The target was a type II toxin-antitoxin system RelE/ParE family toxin from Duganella.

Target sequence: MTWHPDALADVARLHQFLSQSSPAAARRGAAAIIKAANKIIRTPHLGTPCAEFREWPAKFGKRAYVLRYFILDNGDVLITRVWHSREQKPI

Starting nanobody, numbered sequentially along the chain: QVQLVESGGALVQPGGSLRLSCAASGFPLLLADMRWYRQAPGKEREWVAGMKPLSDSASYEDSVKGRFTISRDDARNTVYLQMNSLKPEDTAVYYCNVEYRGDYWGQGTQVTVSS

Here is the predicted structure of the unmutated complex.
Amino acid sequence: MTWHPDALADVARLHQFLSQSSPAAARRGAAAIIKAANKIIRTPHLGTPCAEFREWPAKFGKRAYVLRYFILDNGDVLITRVWHSREQKPI
Amino acid sequence: QVQLVESGGALVQPGGSLRLSCAASGFPLLLADMRWYRQAPGKEREWVAGMKPLSDSASYEDSVKGRFTISRDDARNTVYLQMNSLKPEDTAVYYCNVEYRGDYWGQGTQVTVSS
């Protein structure tokens, strides 16, 4: 599993934003990302197809992040974007 | 695609200070177990400091406590080791180590503390 630079910036942005008001919720959100990434690697085809990529929710309490990923020709996973489920989906 | 690159190693006098950097690509450091190791000539590689994922908590080897500080910059995807009150026994090659779905090592950066 590899993370695109855009996904690295997304994770940093999301974590920083939530940390300003709730460090505990920010930690739970980041833990949810780890859990979702682990599930994606075990069963990458279970993610919801969306055009040429797949999407997987990372739920934490009443919140969720969404991971966007591709399954490469060799079966490896590339995480391309991460956003909050209430945000406008990135292009 | 996963890479770690250490920098900041130099020759310094005893009592001096130095900041090491480890820039990561291909994974978010925030989600990883991050560690600094060092290897002095003729010795085995030893753990120096660590920072668990998702935590502000850091841990240190006893001989560096109070002198060294590990930190993380999430926007730059970079971990730092601030080294103060340097001693000749701190002379080593310093390695960044990350555990994230596998064990990753940088190439190391040389720190030399000498008069």

All structures and binding outcomes described here were predicted, and none was measured.

## Design 1

With P28->A + R101->L, the predicted grip on the target loosened greatly. In the parent, the starting nanobody, P28 in CDR1 rested against target W3 and L8, while R101 in CDR3 hydrogen-bonded to target N38 and touched I41. Leucine cannot form that side-chain bond, but the variant could not be placed reliably, and neither mutation could be blamed alone.

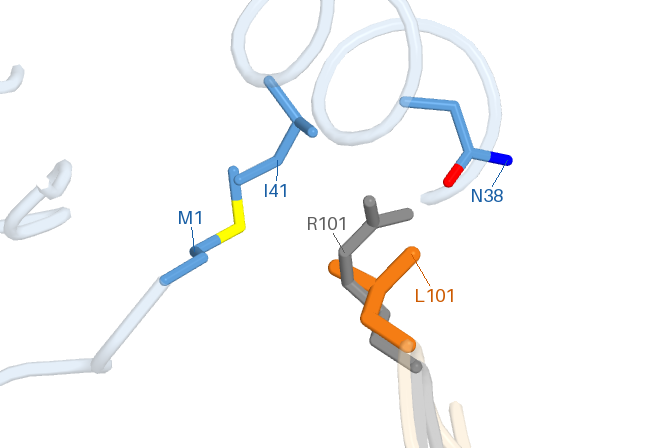
R101->L near target M1, N38 and I41, with the old side chain gray, the new one orange and target residues blue. In every panel, a dashed line is a polar contact in that particular model; the discussion ignores those that don't recur across predictions.

## Design 2

F27->Y + L31->E, both in CDR1, was predicted to be strongly destabilizing for binding. Binder L31 had lain among target W3, A30, I33 and I34; glutamate kept only A30 and I34, and its charge probably suited this hydrophobic patch poorly. Binder F27 had grazed target W3 and L8, whereas tyrosine met I34. Elsewhere, binder L54 lost target I34, and binder Y100 and R101 lost their hydrogen bonds.

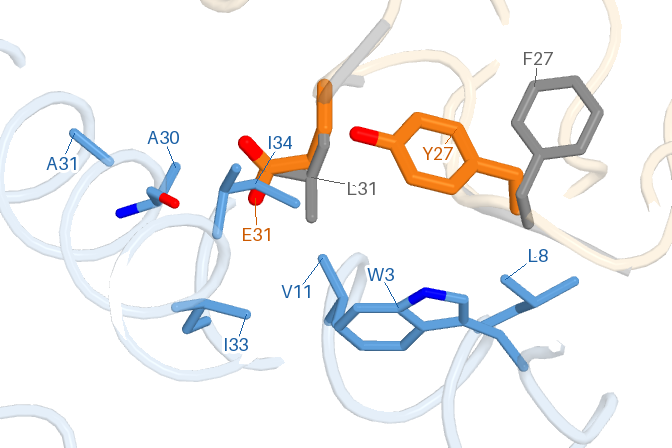
F27->Y + L31->E with target W3, L8, A30, I33 and I34.

## Design 3

Once L30->M + L54->Q was introduced, the modelled nanobody bound more loosely. Methionine in CDR1 retained the leucine's contact with target H15 and added V11. In CDR2, however, L54 had covered target A30, A31 and I34, and glutamine reached only A30. A polar amide may have been a poor match for that nonpolar helical face.

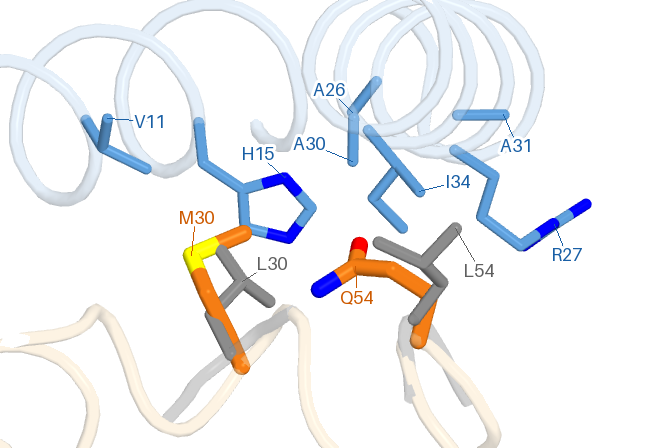
L30->M + L54->Q with target V11, H15, A30, A31 and I34.

## Design 4

Against the parent, P28->L + R101->L was predicted to be much the weaker binder. No dependable pose emerged to show what replaced the proline's contacts with target W3 and L8 or the arginine's with N38 and I41. A larger residue at binder position 28 thus fared no better than alanine, although the shared loss of R101 could have explained both results.

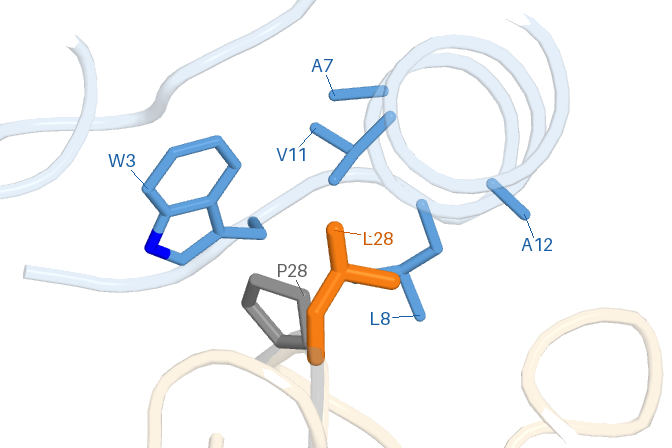
P28->L, laid onto the parent's pose, near target W3, L8 and V11.

## Design 5

In the presence of L54->F + Y100->L, predicted binding was sharply diminished. The mutations put a bulky ring where binder L54 had met target A30, A31 and I34, and removed the CDR3 tyrosine that hydrogen-bonded to target W3. The resulting complex was too uncertain to reveal which mattered.

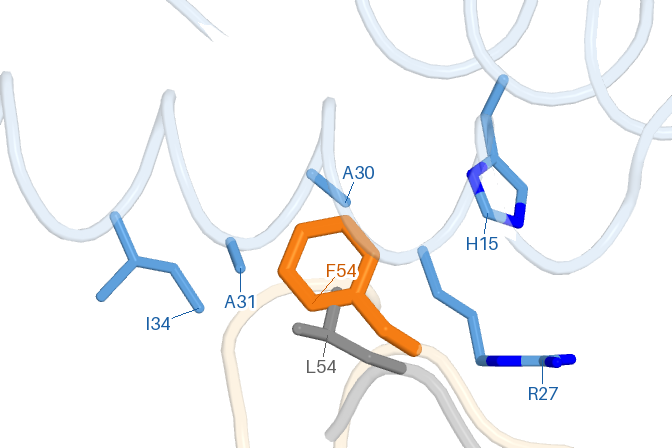
L54->F, laid onto the parent's pose, near target A30, A31 and I34.

## Design 6

The computed grip of the L30->I + L54->I variant loosened. Binder I30 still touched target H15, and I54 added target R27 to A30, A31 and I34, but the bond from binder R101 to target N38 disappeared. Branching nearer the backbone may have shifted the fit, suggesting that shape mattered as well as hydrophobicity.

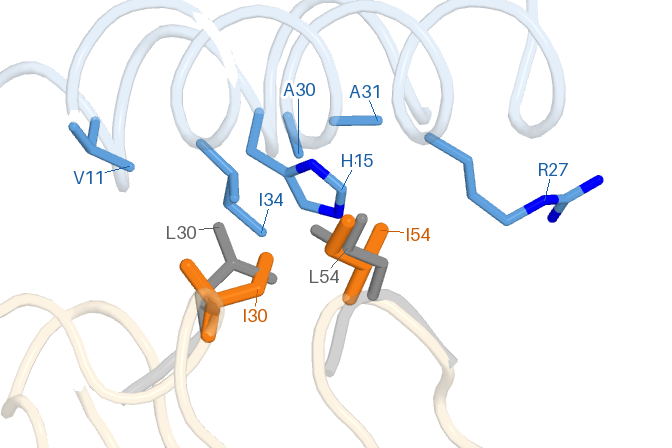
L30->I + L54->I with target H15, R27, A30, A31 and I34.

## Design 7

P28->Y + Y100->D was destabilizing for predicted binding. The nanobody adopted another pose, with Y28 against target H15 instead of W3 and L8. Binder D100 made no lasting contact in place of the tyrosine's bond to target W3. The large ring at position 28 may not have fitted the space that proline occupied.

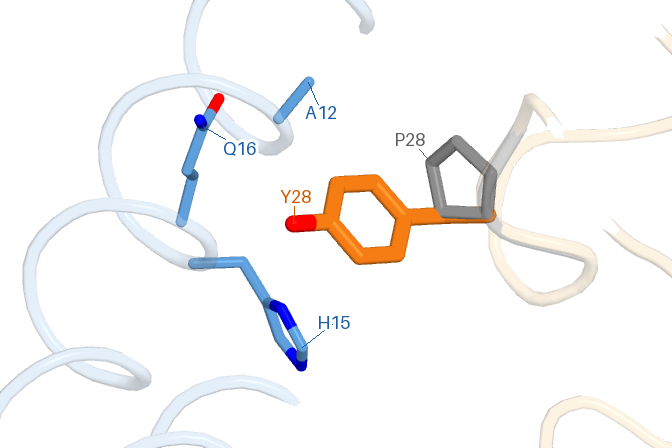
P28->Y near target A12, H15 and Q16, with the parent laid onto the new pose.

## Design 8

Carrying L30->Y + Y100->W, the nanobody was predicted to bind far more loosely. Where leucine had simply touched target H15, Y30 also hydrogen-bonded to it and reached target A30. This came in an altered pose, however, in which binder W100 had no steady partner and the bond from position 100 to target W3 was gone. The new hydrogen bond apparently did not compensate for the rearrangement.

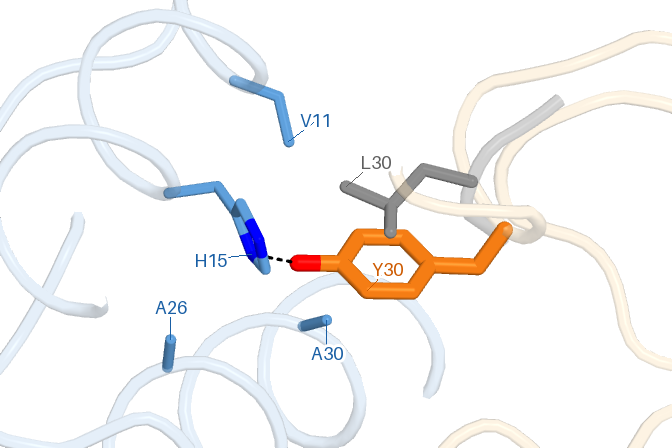
L30->Y with target V11, H15, A26 and A30.

## Design 9

Relative to the parent, A32->G + M34->I was probably the stronger binder by prediction, and it became the new parent. Neither CDR1 position touched the target consistently before or after, so direct contacts did not explain the gain. Glycine's backbone freedom, or isoleucine's fit within the nanobody, may have changed how the loop was presented.

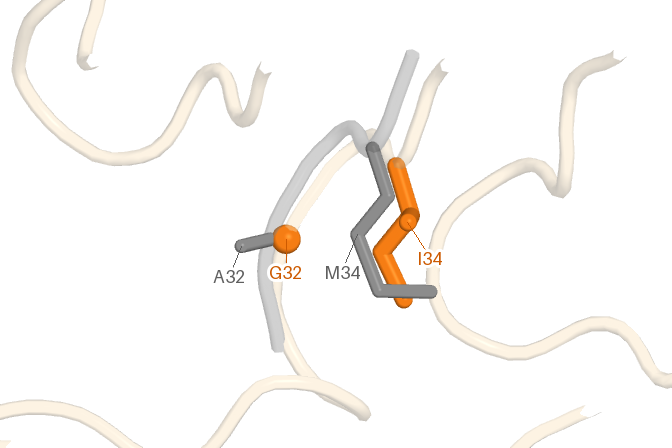
A32->G + M34->I, with no target residue close enough to be drawn.

## Design 10

With P28->W + L30->I, modelled binding appeared greatly diminished. In the current parent, P28 met target W3, L8 and V11, and L30 met V11 and H15. The variant sat differently, with W28 against target H15 and A30, and I30 against target I34. As with tyrosine, an aromatic residue at binder position 28 accompanied a displaced pose, consistent with limited room there.

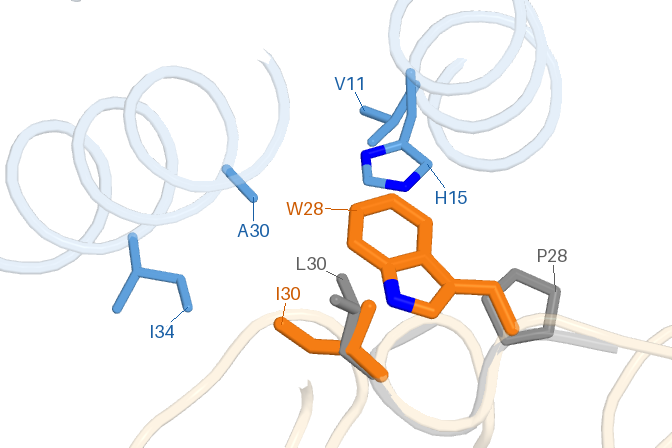
P28->W + L30->I near target V11, H15, A30 and I34, with the parent laid onto the new pose.

## Design 11

The predicted grip tightened with E99->R + Y100->W in CDR3, and both mutations were carried forward. The parent's Y100 now only brushed target M1, W3 and A37, whereas the larger tryptophan lay against target I34 and A37. Binder position 99 had no steady contact with either charge. Added nonpolar contact may have helped, but so might an indirect effect of the charge reversal. Tryptophan had fared differently in design 8, with another parent and partner mutation.

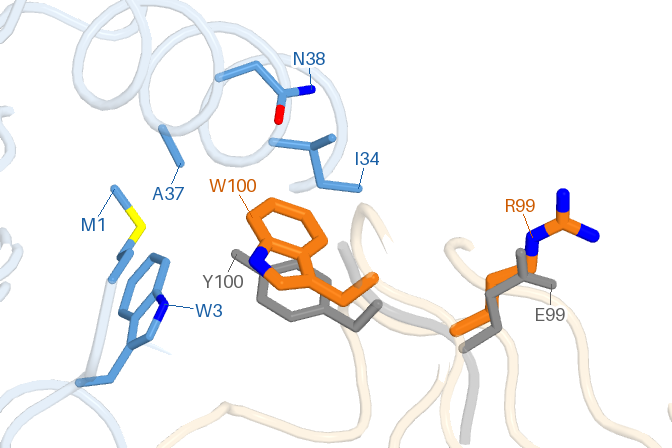
E99->R + Y100->W with target M1, W3, I34 and A37.

## Design 12

G26->T + L31->S in CDR1 was computed to destabilize binding severely, leaving no trustworthy pose. Binder G26 had formed a backbone-to-backbone hydrogen bond with target W3, and L31 had contacted target W3, V11, A30, I33 and I34. A small, polar serine would probably leave that patch unfilled, while threonine could restrict a backbone shape available to glycine.

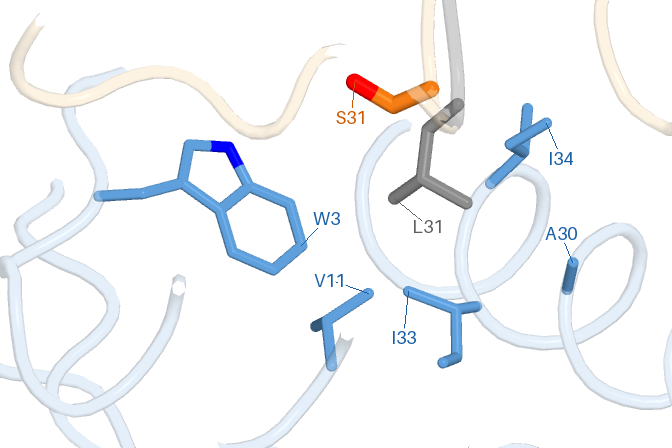
L31->S, laid onto the parent's pose, near target W3, V11, A30, I33 and I34.

## Design 13

Once L30->V + W100->V was made, the nanobody was expected to bind much more loosely. The shorter V30 kept target H15 but lost V11, and V100 gave up the tryptophan's contacts with target I34 and A37. Binder R101 again lost its bond to target N38. Both valines branch next to the backbone and may have disturbed their loops, so lost surface was not necessarily the cause.

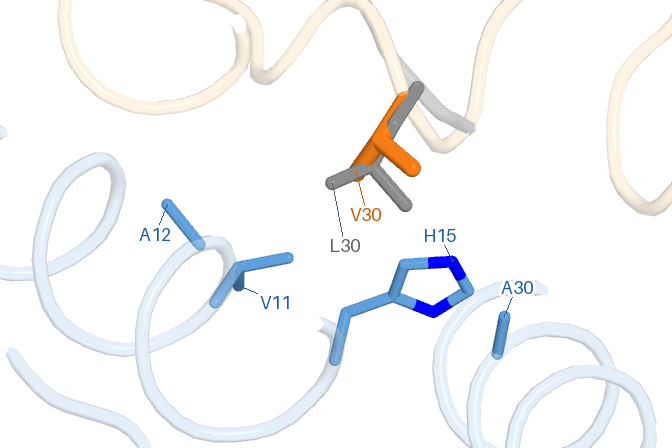
L30->V with target V11, A12, H15 and A30.

## Design 14

Compared with the parent, F27->M + L31->R was by far the weaker predicted binder. The pose changed, and neither new residue held a contact. Binder F27 had only skimmed target W3 and L8, but L31 had occupied the hydrophobic patch around target W3 and I34. Together with design 2, this suggested that the patch disfavored either charge, although both designs also altered F27.

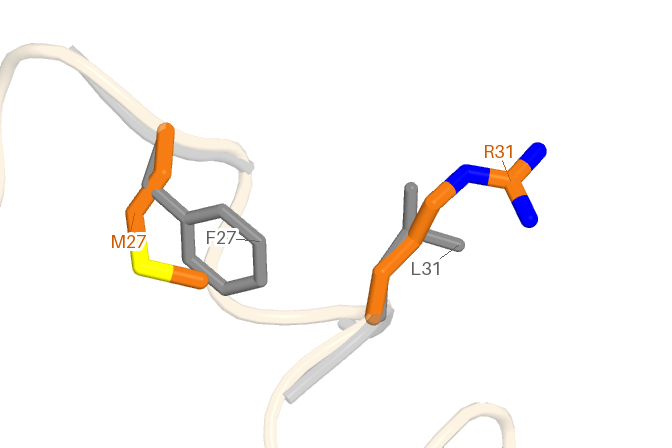
F27->M + L31->R, with the parent laid onto the new pose and no target residue close enough to be drawn.

## Design 15

In the presence of L31->F + W100->G, predicted binding was enhanced, and this variant became the parent. Binder F31 met the same target residues as leucine, W3, V11, A30, I33 and I34, and its larger ring plausibly filled the patch more completely. G100 lost the contacts with target I34 and A37, and binder P28 and L30 both lost target V11. A large side chain at position 100 was therefore dispensable in this setting, though the gain could not be assigned to either mutation alone.

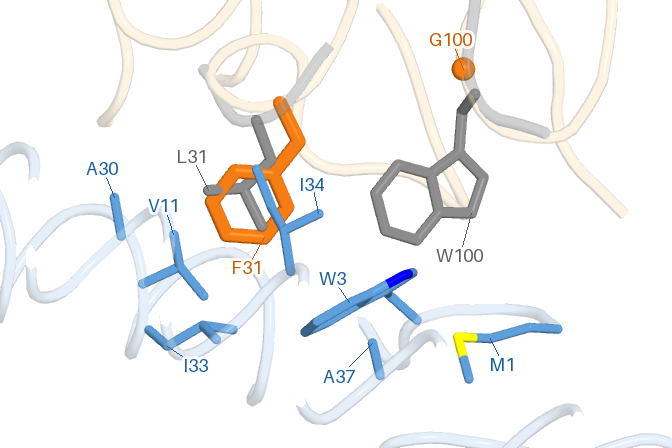
L31->F + W100->G with target W3, V11, A30, I33, I34 and A37.

## Design 16

With G26->A + L54->F, the modelled grip loosened markedly. Binder A26 preserved the backbone bond to target W3 and added contact with T2, while F54 kept target A30, A31 and I34 and added R27. These contacts did not account for the decline. Strain at the former glycine or crowding by the ring was possible, and L54->F had also featured in the weakened design 5.

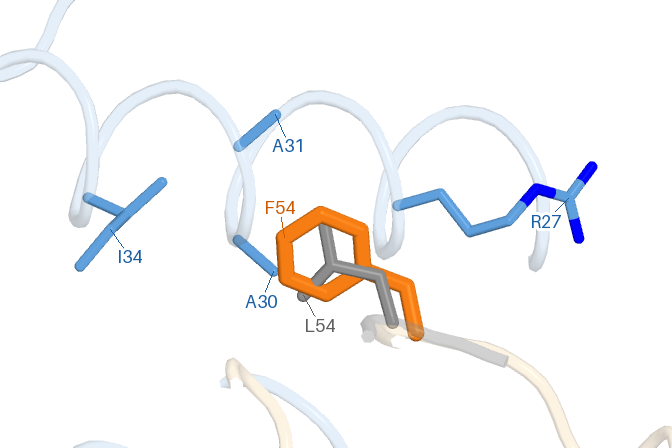
L54->F with target R27, A30, A31 and I34.

## The final design

Design 15 was the best overall, with a confidently modelled interface and far stronger predicted binding than the start. It carried L31->F + A32->G + M34->I + E99->R + Y100->G.

Final sequence: QVQLVESGGALVQPGGSLRLSCAASGFPLLFGDIRWYRQAPGKEREWVAGMKPLSDSASYEDSVKGRFTISRDDARNTVYLQMNSLKPEDTAVYYCNVRGRGDYWGQGTQVTVSS

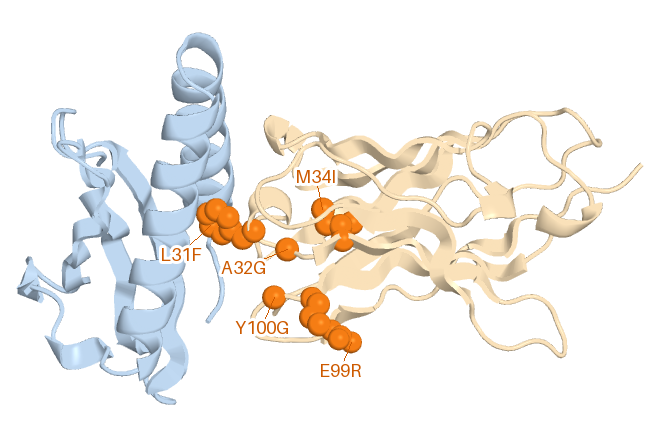
The final complex, with the target pale blue, the binder pale orange and side chains that differ from the start as orange spheres.

The predictions favored a large hydrophobic side chain at binder position 31, phenylalanine in the best design, against target W3, V11, A30, I33 and I34. Around it they favored retaining G26 for its backbone bond to target W3, the compact P28 against W3 and L8, L30 against H15, and L54 against A30, A31 and I34. Binder R101 supplied a polar link to target N38 and contact with I41. In the framework, Q1 made a backbone hydrogen bond to target T2 and D74 touched A12, though neither was varied. Binder position 100 needed no side chain alongside F31, and G32, I34 and R99 came with improvements despite making no steady contact.

Because mutations always came in pairs, these preferences remained inferences. The predictions disfavored charged or small polar residues at binder position 31, aromatic rings at 28, every tested replacement of G26, F27, L30 or L54, and changes that cost R101 its bond to target N38. Extra contacts alone did not reliably improve predicted binding.